The target is the hydrogenase maturation factor HypA from Geomonas.

Target sequence: MHEITLVTGLFEIINEQVAAQGIESISKVRLKVGELAAVEPMTLAACFEVVAEGTVAQGAQLEIEEVPLTGRCRGCGERFRIENFSFICPACGGGDVEMTGGRELYLESLEAKMTPPGIPSSSGRRDVDGGVEDMSNLDMQRRPNEATT

Starting minibinder: DAALDAFRRAARALERRGGGSFNSPIFRRLLRRLRRAPPSVRERAVEPATAIVEVVEDGDDDDDETLEELFLILIKLIFQLQQ

Predicted complex (target, then binder):
């Protein structure tokens, strides 16, 4: 997974929200990123800073919540952190493990400034449900060769 | 400066390509940062920037994925991040 690809997909969502809600500026962007996404936070933040430049999100704080890879043993029911991608139950040694967390990849919220009060509107902080988890399944790795057609 | 020439060529190639996620405006943001970077960073950036020109001018297949990788290499160089 390339961090720059995640950020460009994130900005597709952000741009839709900016247009739909009349956002003037974004001060904070909160992401949930599961351990399975294998994302380096400092690299993701660097990509975000570059892509945000010159946009309403320029200078915004990027908050990344990392969600650990977790599982549950189907054999004995033990819940545990999956370490080093080892799908082995630490209680019984069984290998039948259900993944229960760590796949998250979505925009949790934006903190934004809206249209001024001269046109009556609900202004202030708005929570915008993210589609970033869906963007982990974007066709980034399946983009068709447009030149072949 | 060979580095700056490579960067300008890459920017022009991306402008002629037009759309896509990895476009000339994003590259020009990288270019502004590269101009302020230490000479050693600029020298290391020549190869990936030249590769962008080659991919854009010759690419018939997986050029978006290759461009993604090349942009990420440049970002890591600019921010001095480990691979």
């Amino acid at each position: 997974m390339h961090e720059i690809t995640l950020v460009t997909g994130l900005f597709e969502i952000i741009n839709e929200q900016v247009a739909a809600q009349g956002i003037e500026s974004i001060s904070k962007v909160r992401l949930k990123v599961g351990e399975l996404a294998a994302v380096e936070p400092m690299t993701l933040a660097a990509c975000f800073e570059v892509v945000a430049e010159g946009t309403v999100a320029q200078g915004a704080q990027l908050e990344i919540e990392e969600v650990p890879l977790t599982g549950r043993c189907r054999g004995c029911g033990e819940r545990f952190r999956i370490e080093n991608f080892s799908f082995i139950c630490p209680a019984c040694g069984g290998g039948d493990v259900e993944m229960t967390g760590g796949r998250e990849l979505y925009l949790e919220s934006l903190e934004a400034k809206m249209t001024p009060p001269g046109i009556p509107s609900s202004s202030g902080r708005r929570d915008v449900d993210g589609g970033v988890e869906d963007m982990s399944n974007l066709d980034m790795q399946r983009r068709p060769n447009e030149a072949t057609t | 400066d060979a580095a700056l020439d490579a960067f300008r060529r890459a920017a022009r190639a991306l402008e002629r390509r037009g759309g896509g996620s990895f476009n000339s405006p994003i590259f020009r943001r990288l270019l502004r940062r590269l101009r302020r970077a230490p000479p050693s960073v600029r020298e290391r950036a020549v190869e990936p920037a030249t590769a962008i020109v080659e991919v854009v001018e010759d690419g018939d297949d997986d050029d978006d994925e290759t461009l993604e990788e090349l942009f990420l290499i440049l970002i890591k160089l600019i921010f001095q991040l480990q691979q």

All structures and outcomes here are computed predictions, not laboratory measurements.

## Design 1: F22Q

In the starting design, the first current lead, binder F22 in helix 2 rests against target I4. Would F22Q be worth keeping for binding?

Result: Not especially; predicted binding barely changes, and the lead stays. Q22 finds no lasting contact. Binder R29 loses its hydrogen bond to the target V51 backbone, while binder E65 gains contact with target M1. The ring seems dispensable here.

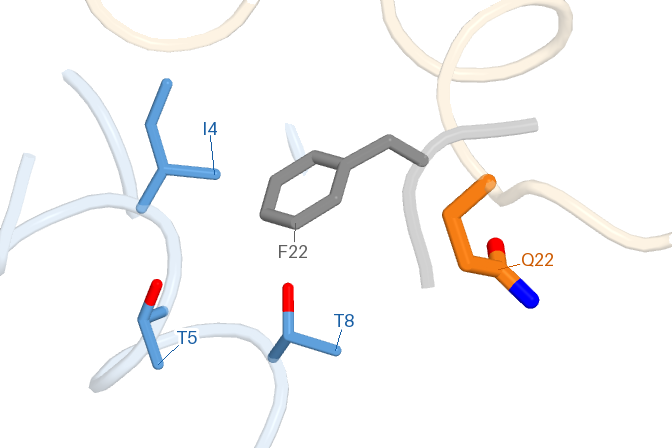
F22Q near target I4, T5 and T8, with the old side chain gray, the new one orange and target residues blue. Here and below, any dashes link polar atoms that lie close in one sampled model; the text goes by what most predictions agree on, which may be fewer bonds.

## Design 2: D64E

Binder D64, in helix 4, has no consistent contact with the target. Which direction does predicted binding move with D64E?

Result: Nowhere; it stays about flat, and the mutation is dropped. E64 keeps the negative charge and adds length but still finds no partner, which probably explains the indifference. Elsewhere, binder F22 picks up target T5.

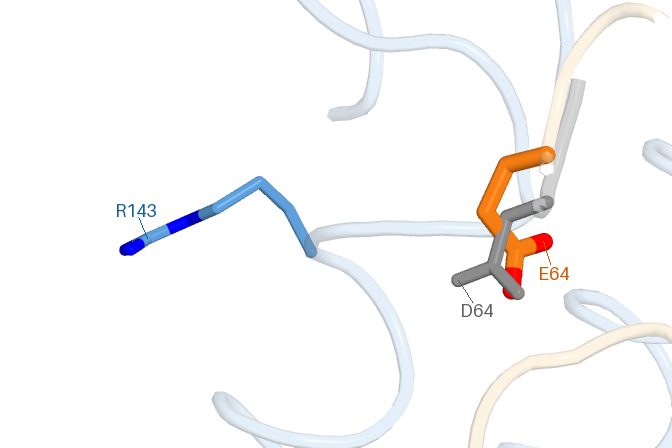
D64E with target R143.

## Design 3: L30I/K76R

Binder L30 in helix 2 lies against target V50, and binder K76 in helix 4 grazes target T43. After L30I/K76R, does predicted binding go down?

Result: No, it goes up, and this becomes the current lead. I30 only brushes V50, and R76 lightly touches target M1, E40 and T43. Binder F71 and L72 now pack against target I4, while binder L81 leaves T43. The gain may come from that hydrophobic packing around I4, but neither mutation can be credited separately.

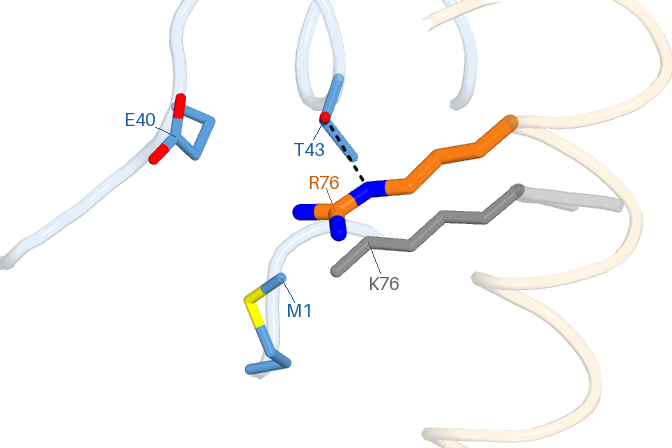
K76R with target M1, E40 and T43.

## Design 4: L72I/F79E

In binder helix 4, L72 contacts target M1 and I4, and F79 covers target A46, E49 and V50. Does predicted binding get better or worse with L72I/F79E?

Result: Much worse, with no reliable placement of the binder, so both mutations are dropped. Glutamate would put a negative charge beside E49 and strip the cover from nonpolar A46 and V50. That is a plausible cause, although isoleucine's different shape may also matter.

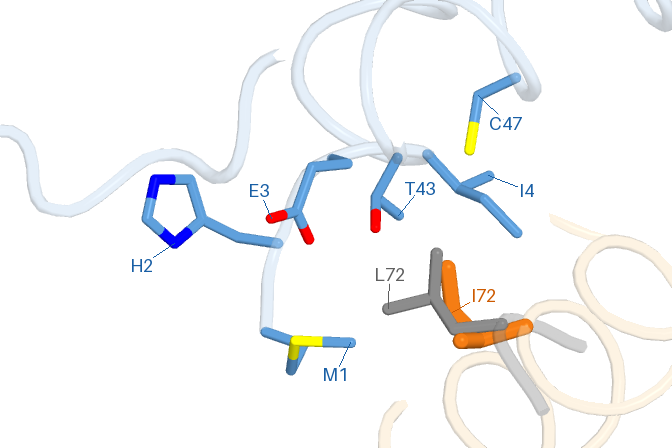
L72I with target M1, H2, E3, I4, T43 and C47.

## Design 5: R29P

Binder R29, in helix 2, leans on target V50 and E53 and hydrogen-bonds to the backbone of V51. Does R29P push predicted affinity up or down?

Result: Neither, it seems, and the lead keeps R29. P29 still contacts V50 and E53 but cannot donate the hydrogen bond, suggesting that this bond is not essential. Proline usually strains a helix, yet no clear cost shows here.

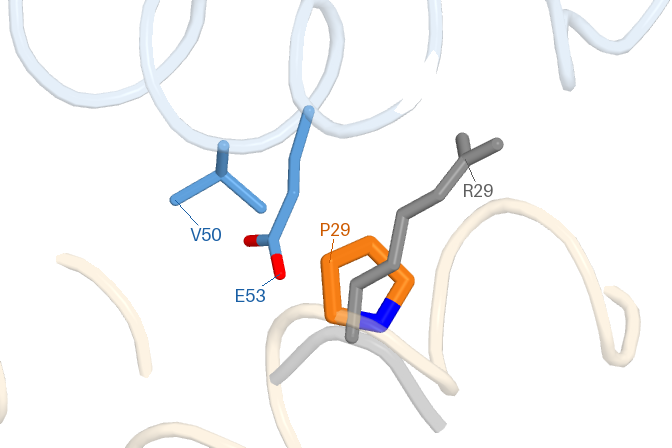
R29P with target V50 and E53, the old binder overlaid on the new pose.

## Design 6: R33V/L72F

Binder R33, in helix 2, forms salt bridges with target E49 and E53, while binder L72 sits on target M1 and I4. If R33V/L72F were adopted, would it help binding?

Result: No, predicted binding declines sharply and the pose becomes uncertain. The lead stands. Valine cannot pair with the acidic side chains, and phenylalanine may crowd the space beside I4. Either change could be responsible.

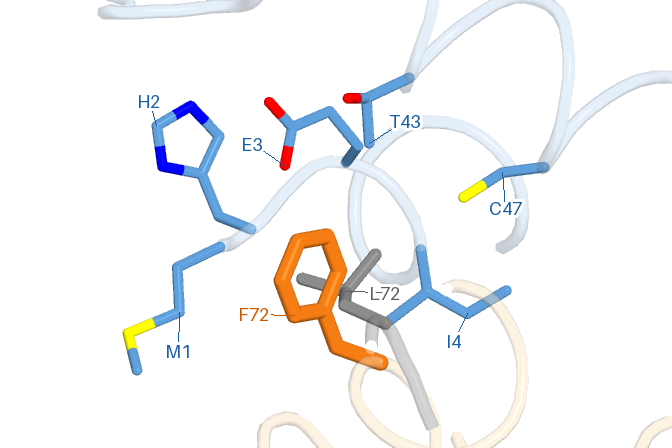
L72F with target M1, H2, E3, I4, T43 and C47.

## Design 7: F79Y/L81V

Binder F79 lies across target A46, E49 and V50, and binder L81, in the loop after helix 4, touches target M42. Which way does predicted binding move with F79Y/L81V?

Result: Steeply downward, leaving no trustworthy pose, and neither mutation is kept. Tyrosine adds a hydroxyl that may be awkward to bury, and valine may be too short to reach M42. Even conservative substitutions can be costly, though their shares cannot be separated here.

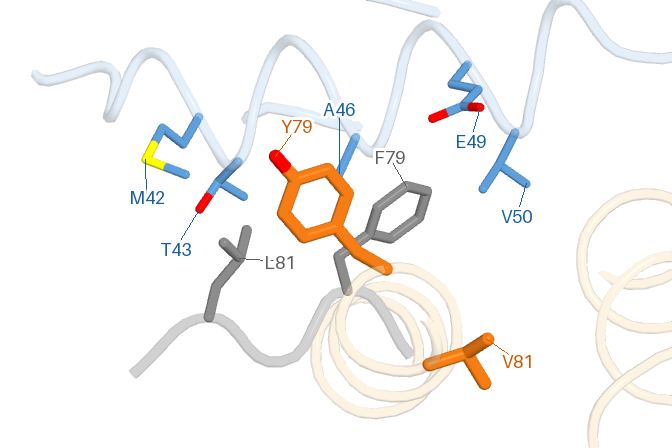
F79Y/L81V with target M42, T43, A46, E49 and V50.

## Design 8: I75T

Binder I75, in helix 4, nestles against A46, C47 and V50 on a target helix. Does predicted binding fall with I75T?

Result: Yes, it falls a long way, and the model cannot settle on a complex. The lead keeps I75. Threonine is branched like isoleucine but smaller and polar, so this lone mutation suggests that the patch needs a hydrophobic side chain to fill it.

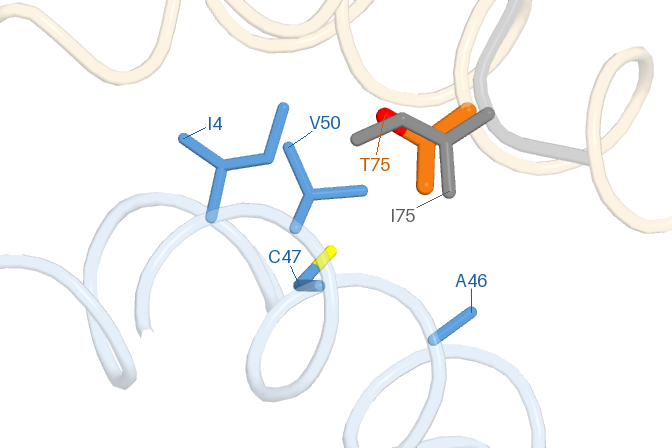
I75T with target I4, A46, C47 and V50.

## Design 9: F22E/R76Q

Binder F22 contacts target I4, and binder R76 skims target M1, E40 and T43. Is predicted binding better or worse with F22E/R76Q?

Result: Worse, most likely, so the lead is unchanged. E22 has no stable partner, Q76 only grazes T43, and binder F71 loses target I4. Since glutamine at 22 was tolerated, losing the ring is probably not the whole story. Adding a negative charge and removing a positive one may suit this acidic target surface poorly.

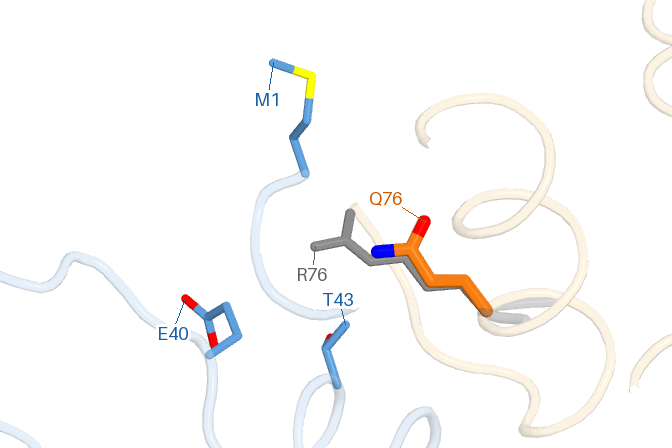
R76Q with target M1, E40 and T43.

## Design 10: L72H

Binder L72 packs against the nonpolar side chains of target M1 and I4. Does L72H raise or lower predicted affinity?

Result: It lowers it greatly, with no dependable pose, and L72 stays. A flat, polar ring is probably a poor match for this greasy spot. Because histidine is the only change, position 72 is sensitive in its own right.

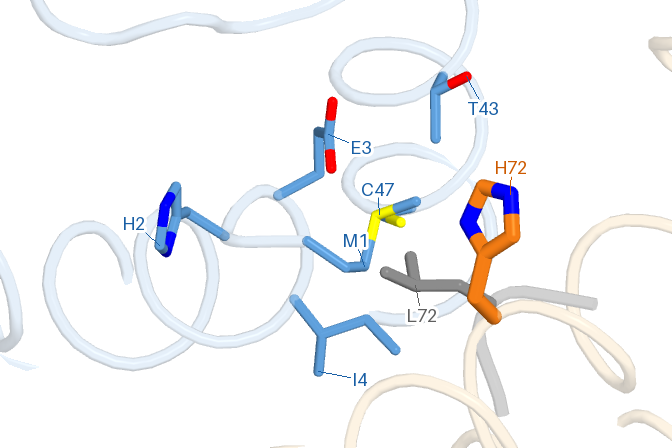
L72H with target M1, H2, E3, I4, T43 and C47.

## Design 11: F22R/I75Y

Binder F22 meets target I4, while binder I75 fills the patch at target A46, C47 and V50. Would F22R/I75Y be worth adopting?

Result: No, predicted binding declines severely, and the binder's position becomes unclear. Both mutations are set aside. Tyrosine may be too bulky for the space isoleucine occupies. Position 75 is the likelier culprit given design 8, but R22 could contribute.

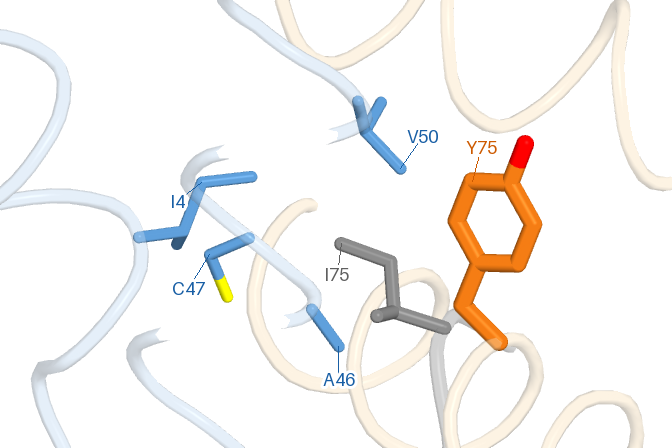
I75Y overlaid on the earlier design's pose, with target I4, A46, C47 and V50.

## Design 12: R32F/L81Y

Binder R32, in helix 2, makes only glancing contact with target E53, and binder L81 rests on target M42. Where does predicted binding go with R32F/L81Y?

Result: Far downward, without a credible pose, and the lead holds. Phenylalanine removes a positive charge near E53, and tyrosine may fit M42 less well than leucine does. The old contacts are modest and do not readily explain so large a loss.

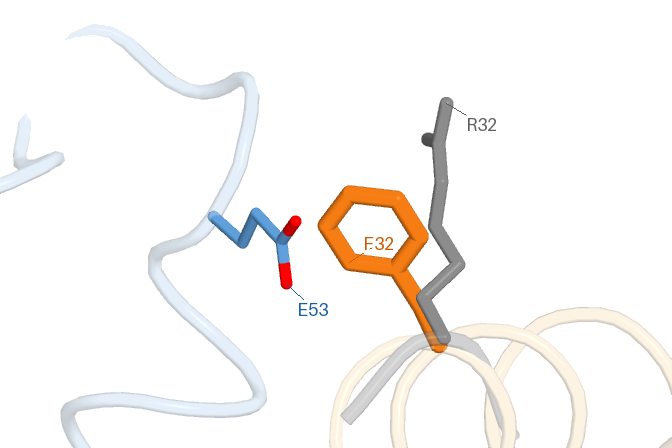
R32F overlaid on the earlier design's pose, with target E53.

## Design 13: L72V/R76K

Binder L72 contacts target M1 and I4, and binder R76 lightly touches target M1, E40 and T43. After L72V/R76K, which restores the starting lysine, does predicted binding drop?

Result: No, it rises, and this is now the current lead. V72 gives up M1 but keeps I4, and K76 forms a salt bridge with E40 and packs against T43. The starting lysine lacked that bridge, so the smaller valine may help helix 4 settle closer. The two effects are not isolated.

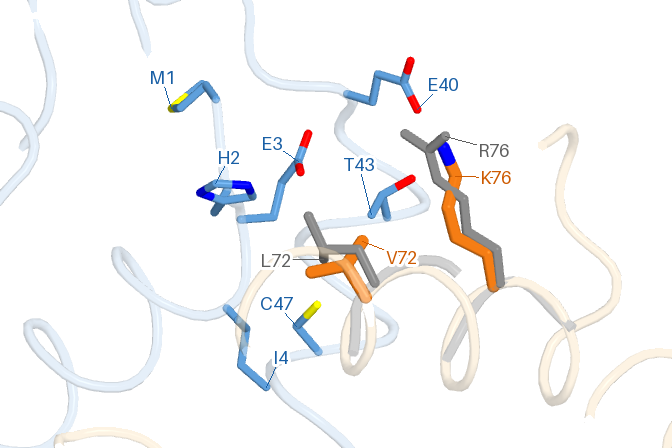
L72V/R76K with target M1, H2, E3, I4, E40, T43 and C47.

## Design 14: I75E/K76S

Binder I75 covers target A46, C47 and V50, and its neighbor K76 pairs with target E40 and contacts T43. Does I75E/K76S make predicted binding better or worse?

Result: Far worse, with no convincing complex, and neither mutation goes forward. Glutamate would place a charge on a nonpolar patch, and serine cannot make the salt bridge. Both changes probably hurt, though their individual costs are unknown.

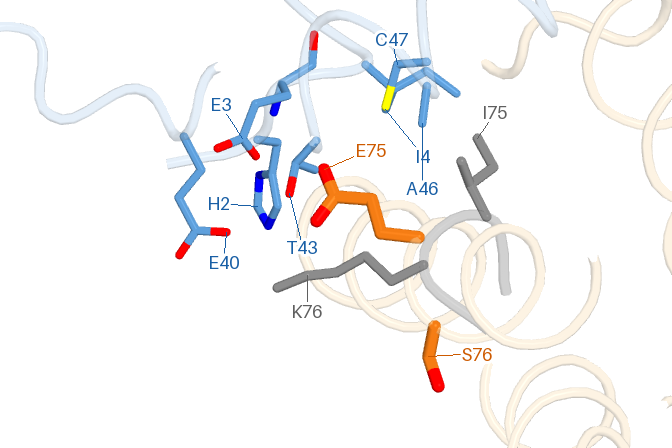
I75E/K76S overlaid on the earlier design's pose, with target H2, E3, I4, E40, T43, A46 and C47.

## Design 15: E68W/L81F

Binder E68, in helix 4, hydrogen-bonds to target H2 and T5 and lies against H2 and I4. Binder L81 touches target M42. Does E68W/L81F push predicted affinity up or down?

Result: Down, by a wide margin, and the pose is too uncertain to read. The lead is retained. Tryptophan may be too large to preserve the hydrogen bonding near T5. However, each design that replaces L81 has fared badly, so F81 is also suspect.

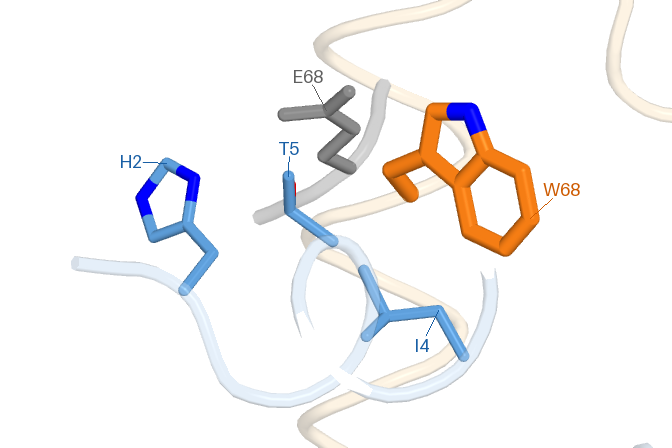
E68W with target H2, I4 and T5.

## Design 16: R29K/I75T

Binder R29 contacts target V50 and E53 and hydrogen-bonds to the V51 and E53 backbone. Binder I75 sits on target A46, C47 and V50. Is R29K/I75T worth keeping?

Result: No, predicted binding declines heavily, so the lead stays. K29 preserves the backbone hydrogen bonds and packs against V50 and V51. T75 keeps A46 and C47 but loses V50, and binder F22 loses target T8. Since I75T alone was very damaging, threonine probably accounts for the loss.

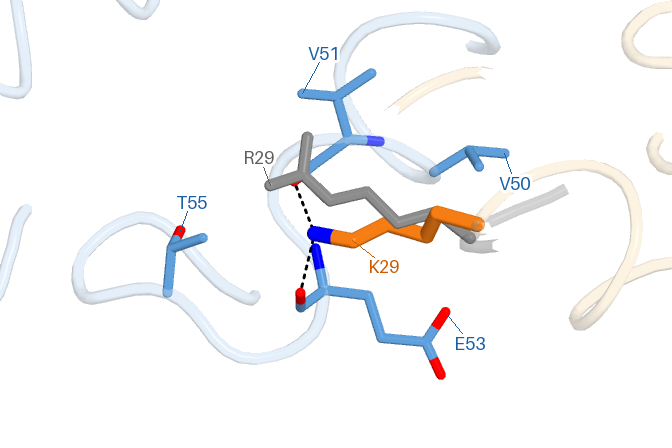
R29K with target V50, V51, E53 and T55, the old binder overlaid on the new pose.

## Design 17: E68H

Binder E68 lies against target H2 and I4, with hydrogen bonds to H2 and T5. Which direction does predicted binding take with E68H?

Result: Upward, making this the current lead. H68 keeps the packing and the hydrogen bond to T5, while the backbone of binder E65 now bonds to H2. Binder F22 trades target I4 for E12, and binder R33 gains target V50. Histidine may help by offering a compact packing surface that still hydrogen-bonds, while removing a negative charge near target E3.

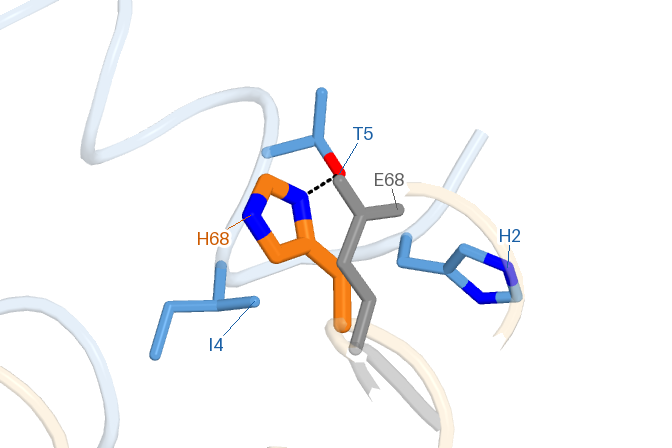
E68H with target H2, I4 and T5.

## Design 18: R29K/I73R

Binder R29 packs against target V50, V51 and E53 and hydrogen-bonds to the E53 backbone. Binder I73, in helix 4, has no persistent target contact. Does predicted binding go down after R29K/I73R?

Result: No, it goes up, and this becomes the current lead. K29 keeps those contacts and adds a hydrogen bond to the V51 backbone, while R73 remains out of steady contact. Lysine may fit these backbone carbonyls better, or the added positive charge at 73 may help from a distance. Neither mutation is tested alone.

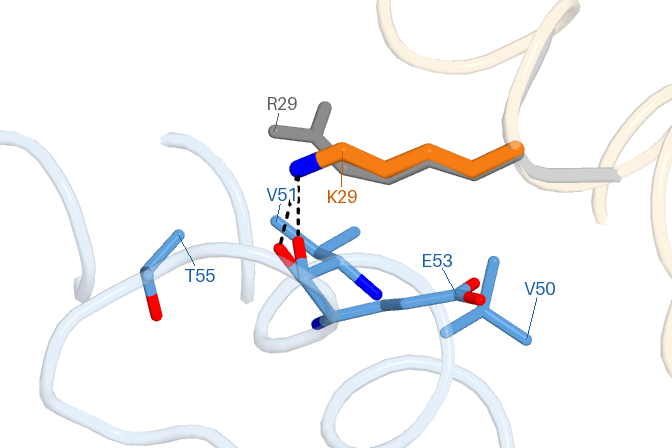
R29K with target V50, V51, E53 and T55, the old binder overlaid on the new pose.

## What the predictions favor

Design 18 is the best overall, with a confidently modelled interface and far better predicted binding than the start. It carries R29K/L30I/E68H/L72V/I73R, with position 76 back at lysine.

Final sequence: DAALDAFRRAARALERRGGGSFNSPIFRKILRRLRRAPPSVRERAVEPATAIVEVVEDGDDDDDETLHELFVRLIKLIFQLQQ

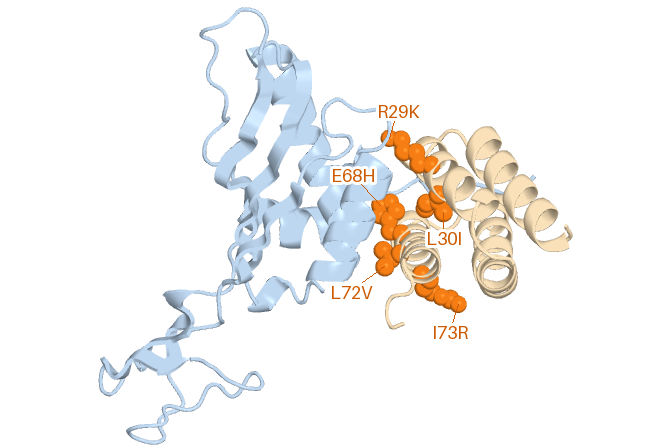
The final complex, with the target pale blue, the binder pale orange and side chains that differ from the start as orange spheres.

The predictions favor a closely fitted hydrophobic core. Binder I75 covers target A46, C47 and V50, with F79 alongside on A46, E49 and V50. A small aliphatic residue, V72, joins binder I26 against target I4, and binder L81 meets target M42. Polar replacements give the clearest warnings, since I75T and L72H are each very costly alone. Aromatic or charged residues at 75, and replacements of F79 or L81, also appear best avoided, though that evidence comes from paired mutations.

Around the core, the predictions favor positive side chains facing the target's acidic ones: binder K76 at E40, R33 at E49 and E53, and R32 at E53. Binder K29 supplies hydrogen bonds to the target V51 and E53 backbone, although that position tolerates proline. At binder position 68, they favor histidine, which packs against target H2 and I4 and hydrogen-bonds to T5. Binder positions 22 and 64 appear more forgiving, each accepting a polar substitution with little predicted effect.